# Fitting a minibinder to an FHA domain

How can a small protein cover a patch of oily side chains while satisfying the mixed charges around it? That is the problem posed by this site on an FHA domain-containing protein from Planctomycetia, where leucines and valines lie between acidic and basic residues. All structures and binding outcomes here are computed rather than measured.

The target sequence: MNARLVPTDGGPPIDLVKDLSVVGRDADCEVQLDHKSVSKQHCVLVKTEGLILVRDLGSTNGTRVNNTRVRRAALMPNDTLSVANVKFTVKFGEELEREMAAAEAPRKAGGPTPLRRNALPDVYPD

The starting design, a 64-residue minibinder: MLEIFIEKSSDGDYYLVLRDGGRVMEFDLSPFVDRYKSFLKNFFKLPLSEKVIFWFFILDELEQ

The two are predicted to dock like this:
């Protein structure tokens, strides 16, 4: 499953490559955030079975989902994840795939032709 | 790929192990084994999401 953290301040997206990502200030974290307000091992993100789960790891400044401080939560697409004061929009699942695709698909209304998921059809310049 | 499994040490202690690439995390399950005996017998069959939820539950218990 493709998943990204998109910084709300306009920084580059961060791909969640592994299923288990430790988020924190420590250099060994899968998602390293070089901010003093972020704990060395702040929270963990887990990609599993079409979901992203977050668990705070006893952080000093807290982990928040849509401005609510959580110990653990399931993330929905477009939720705001706050790691201390560092904020991200969470992107994954069908909505992320739709945002990446610009192809019109009128033949889908009449029953699907077998489609390669990432292939460009001859009739779509995408 | 994330793996979550239970390992019994040579000392007879039980650990919940999480492994994904070079990252390994281990958590002592010995205080909980008798309480969750029936559930743990079939742990290896659980979907990964349920194994993660159990891990989060163990973290909650250890932090109390």
């Amino acid at each position: 499953m493709n998943a990204r953290l998109v910084p709300t301040d306009g920084g580059p997206p961060i791909d969640l490559v592994k299923d288990l990502s430790v988020v924190g200030r420590d250099a060994d974290c899968e998602v390293q955030l070089d901010h003093k307000s972020v704990s060395k091992q702040h929270c963990v993100l887990v990609k599993t079975e079409g979901l992203i789960l977050v668990r705070d790891l006893g952080s000093t400044n807290g982990t928040r989902v849509n401005n609510t401080r959580v110990r653990r939560a399931a993330l929905m697409p477009n939720d705001t994840l706050s790691v201390a004061n560092v904020k991200f929009t969470v992107k994954f699942g069908e909505e992320l795939e739709r945002e990446m695709a610009a192809a019109e698909a009128p033949r889908k209304a009449g029953g699907p032709t077998p489609l390669r998921r990432n292939a460009l059809p001859d009739v779509y310049p995408d | 790929m994330l793996e979550i499994f239970i390992e019994k040490s040579s000392d007879g202690d039980y650990y919940l192990v999480l492994r994904d690439g070079g990252r390994v995390m281990e958590f002592d399950l010995s205080p909980f084994v008798d309480r969750y005996k029936s559930f743990l017998k079939n742990f290896f069959k659980l979907p990964l999401s349920e194994k993660v939820i159990f891990w989060f539950f163990i973290l909650d218990e250890l932090e109390q």

Each trial makes one or more swaps in the best design so far and is compared with it. Swaps always name binder positions.

## The binder's strands

Would D20R strengthen the binder's grip on the target? No, it is predicted to weaken it greatly. The binder's D20, on its second strand, lies against target K18 and L20 and hydrogen-bonds to the backbone of target D19 and L20. With arginine there, no reliable bound structure emerges. Backbone NH groups need an acceptor, which aspartate supplies and an arginine side chain cannot.

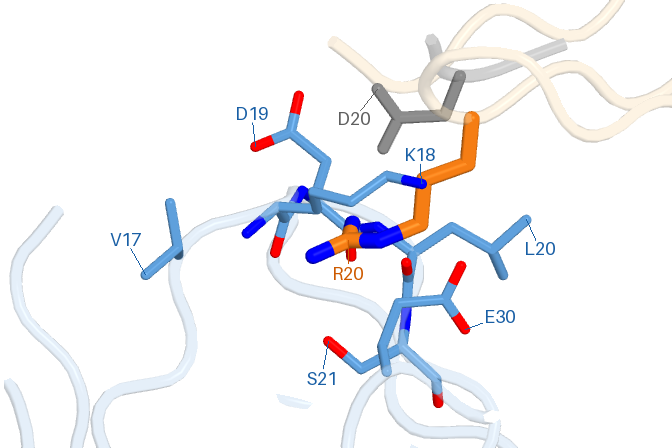
D20R laid onto the earlier pose near target K18, D19 and L20, with the old side chain gray, the new one orange and target residues blue. Each close-up shows one of several predicted models, with close polar atoms joined by dashes; only those that persist from model to model count as bonds in the text.

Is R23M/I53H affinity-enhancing, affinity-reducing or neutral? Strongly affinity-reducing, by prediction. On the binder's third strand, R23 rests against target L20 and V22, forms a salt bridge with E30 and hydrogen-bonds to the backbone of D28. Methionine keeps only the L20 contact, and the binder's D20 loses its packing too. In the second helix, H53 meets target L53, which isoleucine only grazed. Losing arginine's polar bonds is a plausible cause, though the swaps are not separated.

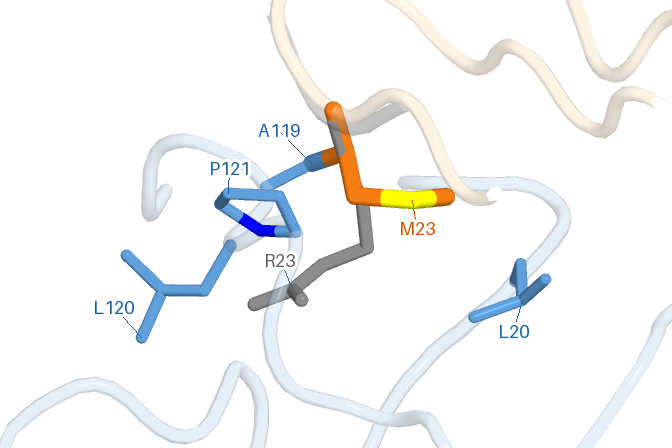
R23M, with the old binder laid onto the new pose, near target L20, A119, L120 and P121.

## The second helix and its neighbors

Would F57D compromise the binder's hold? Unlikely; the hold is predicted to tighten. F57, in the binder's second helix, only brushes target R72, whereas aspartate forms a salt bridge with it. A poorly used aromatic ring gives way to a complementary charge, and this becomes the best design so far.

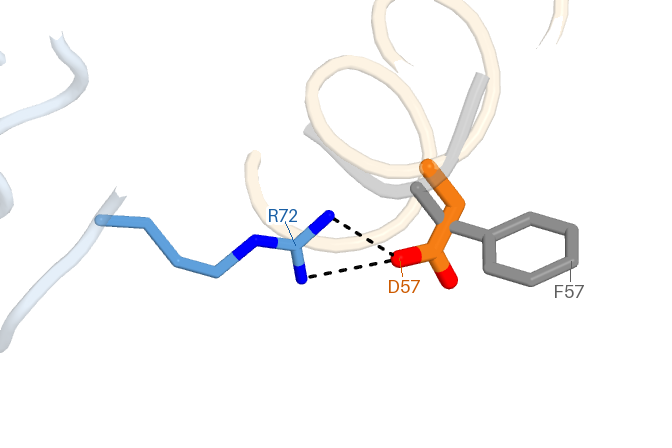
F57D beside target R72.

Does R23Y/P47R/F56K strengthen, weaken or preserve binding? It weakens it sharply, by this estimate, and no dependable complex is found. The binder gives up R23's salt bridge with target E30, along with P47, a loop residue that skims target E49. It also loses F56, whose ring reaches from the second helix across target L53, V54, R55 and R72. Lysine there would bring positive charge toward arginines, but the blame cannot be assigned to one swap.

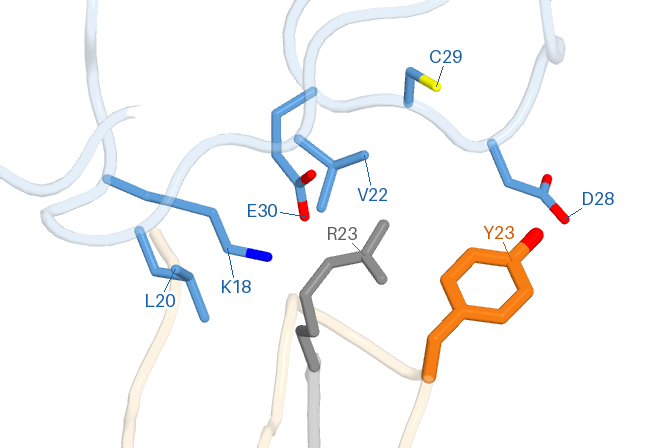
R23Y laid onto the earlier pose near target L20, V22, D28 and E30.

Does D20K/R23K/D60G improve complementarity at the interface? No, predicted binding is far worse, with no trustworthy placement of the binder. K20 lacks aspartate's acceptor oxygens, and K23 keeps the charge but not arginine's broad hydrogen-bonding head. In the second helix, glycine removes D60's salt bridges with target R55, R71 and R72 and may loosen the helix itself.

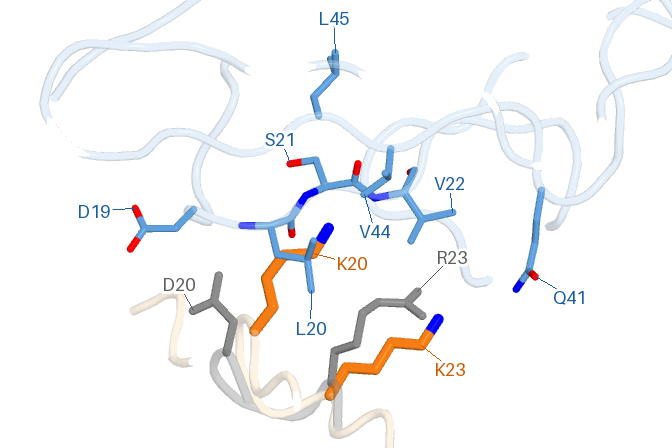
D20K and R23K laid onto the earlier pose near target D19, L20 and V22.

Would D57E/L59K firm up the grip? No, the modelled grip is weaker. Glutamate keeps the charge at binder position 57 yet hardly reaches target R72, so the salt bridge disappears. Further along the helix, K59 lies against target R55 as leucine did, but sets like charges together. Either could explain the decline, which a new contact between binder M25 and target V44 does not offset.

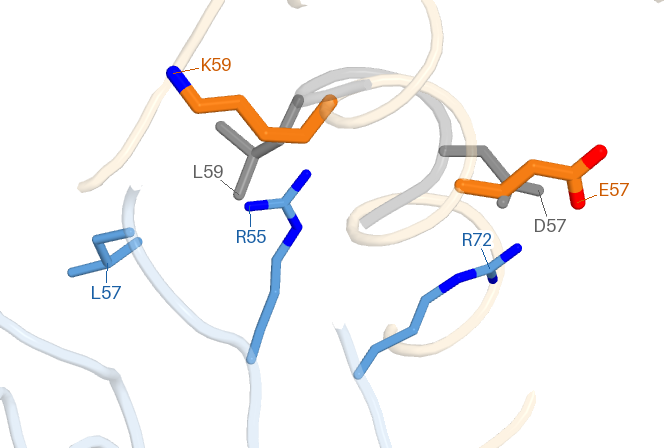
L59K and D57E near target R55, L57 and R72.

How should P47S/L48T/W55F be classed? As neutral for predicted affinity. The binder's S47 gains a hydrogen bond to target E49. At the start of the helix, threonine keeps L48's backbone bond to E49 and leans on that residue instead of target T48. The smaller F55 loses tryptophan's contacts with target L20 and V44, while binder F56 picks up V44 and lets go of V54. Gains and losses may cancel, and the swaps are not kept.

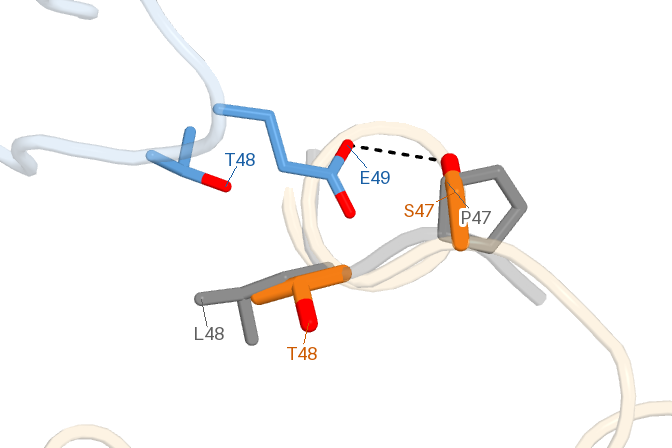
L48T and P47S near target T48 and E49.

Is D57S likely to compromise the hold? Unlikely; the computed hold stays about the same. Serine replaces the salt bridge to target R72 with a hydrogen bond. The backbone of binder I53 also bonds to R72, and binder M25 reaches target V44. A short polar side chain seems sufficient here even without charge. The best design so far keeps D57.

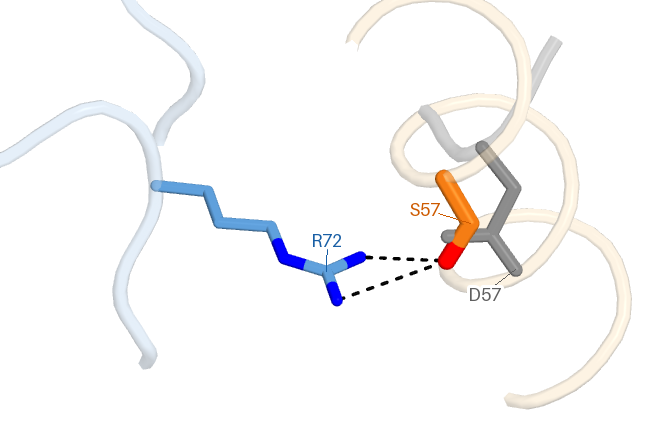
D57S beside target R72.

## The hydrophobic patch and its polar rim

What is the best estimate for V52P: stronger, weaker or preserved binding? Much weaker, by this estimate. The binder's V52 sits in the second helix against target V46 and L53, and with proline no convincing bound arrangement remains. Proline lacks the backbone NH that a helix uses, so it probably distorts the segment facing this patch.

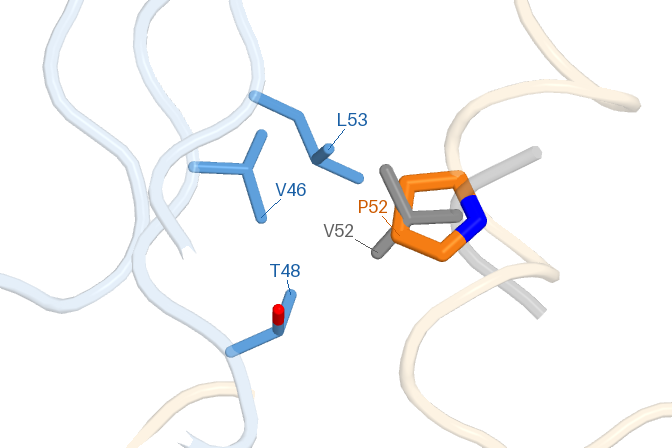
V52P near target V46, T48 and L53.

Does D20R improve complementarity now that the binder carries D57? No, predicted binding worsens greatly. This time R20 is modelled in place, forming a salt bridge with target E30. However, it sits near the like-charged target K18 and loses the hydrogen bonds to the backbone of K18 and D19. The binder's R23 also loses its contacts with target V22 and D28. The new salt bridge apparently cannot repay the disruption.

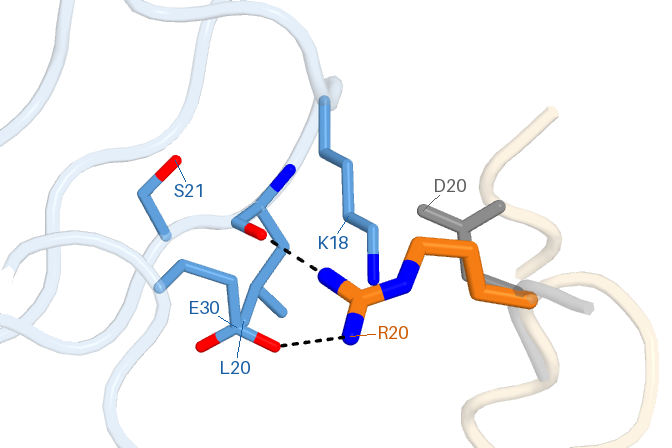
D20R, with the old binder laid onto the new pose, near target K18, L20 and E30.

Would D20I/P47Y give a stronger grip? No, the expected grip is far weaker, and the binder finds no settled position. Isoleucine cannot reproduce D20's side-chain hydrogen bonds to the target backbone, while tyrosine adds bulk in a loop that only skimmed target E49. The earlier trials make position 20 the likelier cause.

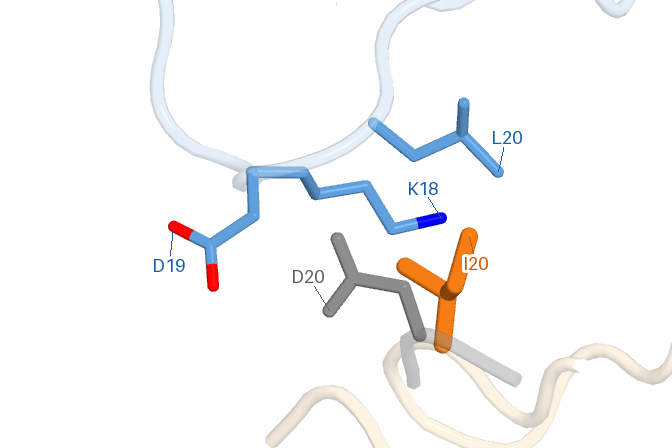
D20I laid onto the earlier pose near target K18, D19 and L20.

Is L48P/F56N/D60T enhancing, reducing or neutral for affinity? Greatly reducing, by prediction, with no credible complex to inspect. The swaps span the binder's second helix. Proline alters the backbone that bonds to target E49, asparagine removes the ring covering target L53 and V54, and threonine removes a charge paired with the target's arginines. Any of these could matter.

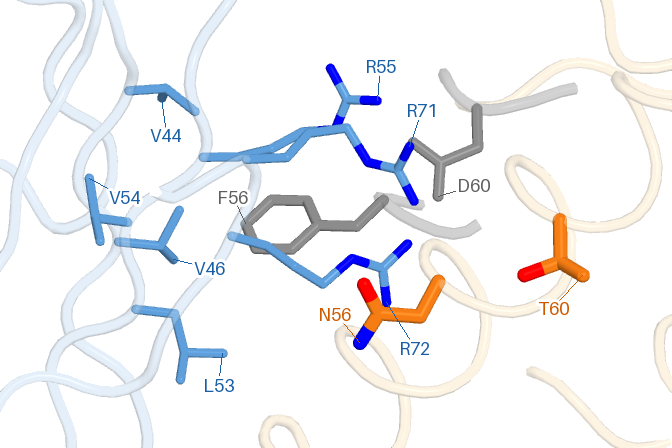
F56N and D60T laid onto the earlier pose near target L53, V54, R55, R71 and R72.

Would L46H/L48E/S49L put the hold at risk? Yes, it is predicted to compromise it severely, leaving no reliable binding mode. The binder's L48 and S49 hydrogen-bond to the target's T48–E49 turn. Glutamate at 48 would bring a negative charge near target E49, and leucine at 49 has no hydroxyl to offer it. The binder's L46, in the preceding loop, makes no lasting target contact, so histidine might act through the fold. The causes remain entangled.

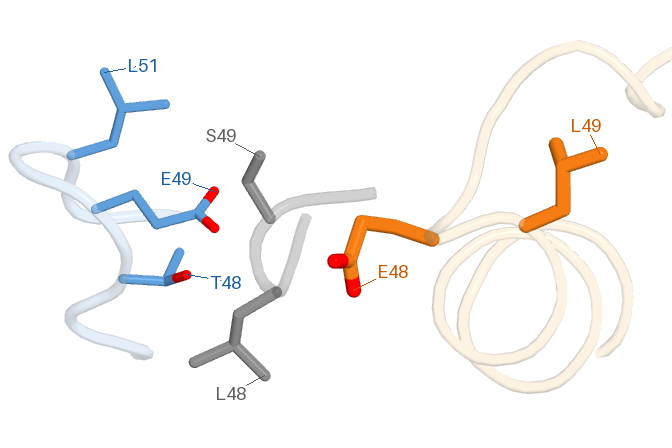
S49L and L48E laid onto the earlier pose near target T48, E49 and L51.

Does D20K/R23N/E63W strengthen, weaken or preserve binding? It weakens it heavily, by this estimate, and the binder's placement becomes uncertain. Besides replacing D20, it removes the binder's salt bridges from R23 to target E30 and from E63, at the helix's far end, to target R55. Polar attachments on opposite sides of the site go together.

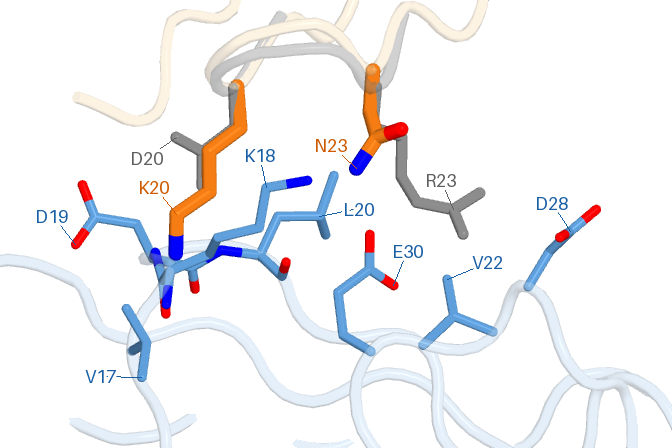
R23N and D20K laid onto the earlier pose near target K18, D19, L20, D28 and E30.

Does D20L/L59M make the surfaces fit better? No, computed binding is far worse. Leucine at binder position 20 still touches target K18 and L20 but makes none of aspartate's hydrogen bonds, and binder L2 slips off target D19. M59 rests against target R55 much as leucine did. This suggests that packing alone is not enough at position 20.

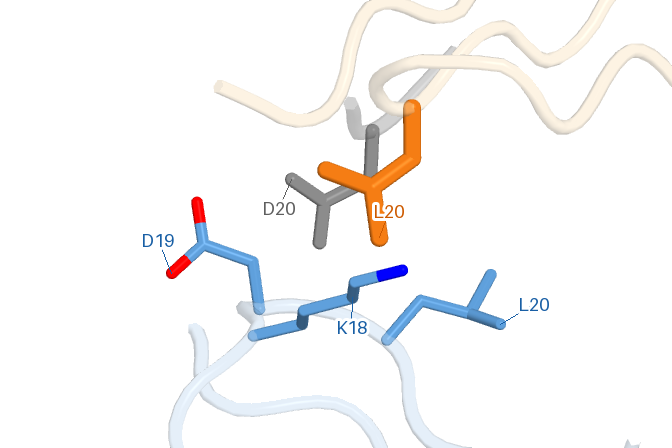
D20L near target K18, D19 and L20.

## Around the start of the second helix

Would P47S/I53L strengthen the grip? Yes, it is predicted to strengthen binding. The binder's L53 settles against target L53, which isoleucine only grazed, and binder S49 gains contact with target T48. S47, like proline, just skims target E49. Leucine's shape and its preference for helices may help, though neither swap is tested alone. Both enter the best design so far.

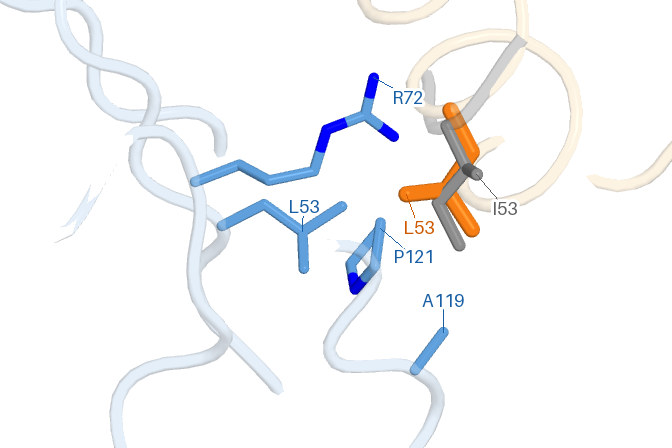
I53L near target L53 and R72.

How should S30V/S38N/S49L be classed? As neutral, by prediction. Binder positions 30 and 38, in the first helix, stay clear of the target. L49 trades serine's side-chain hydrogen bond to target E49 for packing against E49 and L51, and binder S47 now bonds to E49. Meanwhile, binder V52 and L53 lose touch with target L53, and binder F56 with target V54. The exchange looks even, and it is not carried forward.

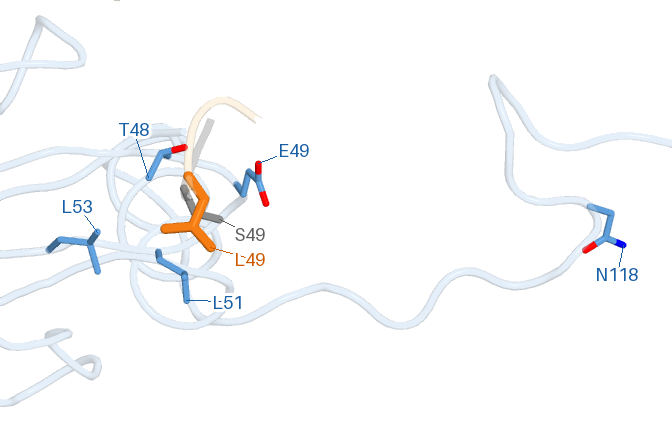
S49L near target T48, E49 and L51.

Would M25L/L48T/S49L compromise the hold? Unlikely; the modelled hold tightens. On the binder's third strand, L25 meets target V22 and V44, where methionine touched L20. The binder's T48 and L49 keep their backbone bonds to target E49, and L49 lies against target L51. Binder L2 and F56 gain target V46, although some contacts with target T48, L53 and D19 go. L48T and S49L each appeared in neutral trials, which hints at M25L or the combination without settling it. All three join the best design so far.

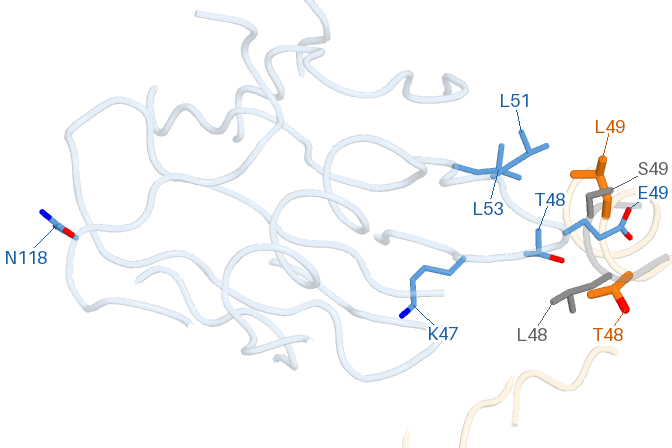
S49L and L48T near target T48, E49 and L51.

Does S10K/L16V strengthen, weaken or preserve binding? It preserves it, by this estimate. Neither binder position, 10 in a loop or 16 on the second strand, has steady contact with the target before or after. Binder L25 gains contact with target L20, to no clear effect, and the swaps are not kept.

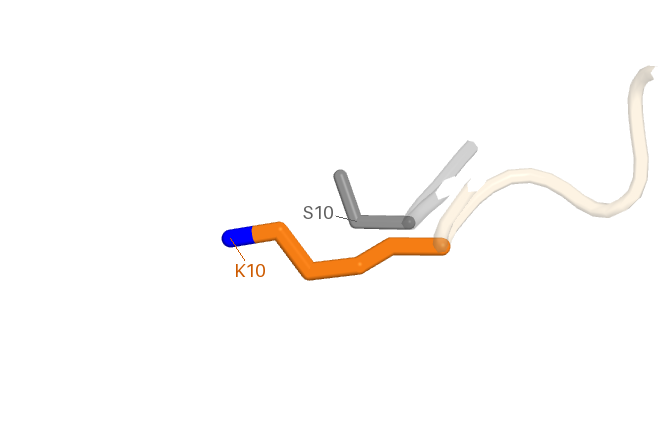
S10K, with no target residue close enough to be drawn.

## What this target wants from a binder

The best design overall carries M25L/P47S/L48T/S49L/I53L/F57D. It is predicted to bind far better than the starting design, and its interface is modelled with confidence.

Its sequence: MLEIFIEKSSDGDYYLVLRDGGRVLEFDLSPFVDRYKSFLKNFFKLSTLEKVLFWFDILDELEQ

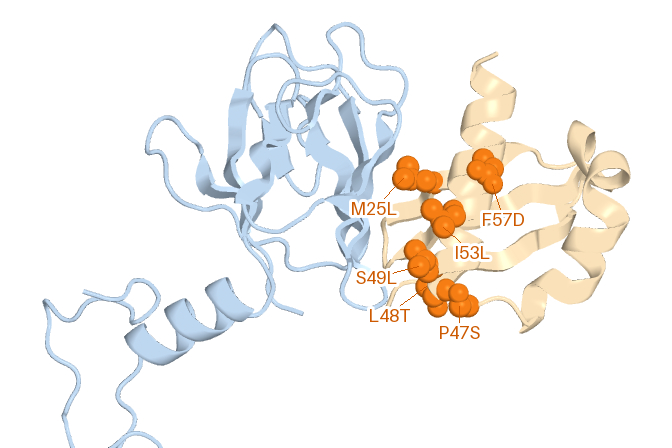
The final complex, with the target pale blue, the binder pale orange and side chains that differ from the start shown as orange spheres.

The predictions favor a hydrophobic center with polar attachments on either side. On the binder's strands, they favor aspartate at 20 for the backbone of the target's K18–L20 stretch, and arginine at 23 for target E30 and D28. In the center, binder L25, V52 and F56 cover target V22, V44, V46 and L53. At the start of the helix, binder T48 and L49 bond through their backbones to target E49, with L49 also covering target L51.

Facing target R55, R71 and R72, the predictions favor a short polar residue at binder position 57, either aspartate or serine, along with the acidic D60 and E63. The case for binder positions 23, 56, 60 and 63 rests on their contacts and on trials with several swaps, so it is less direct.

They disfavor basic or purely hydrophobic side chains at binder position 20, proline within the second helix and, more tentatively, positive charges aimed at the target's arginines.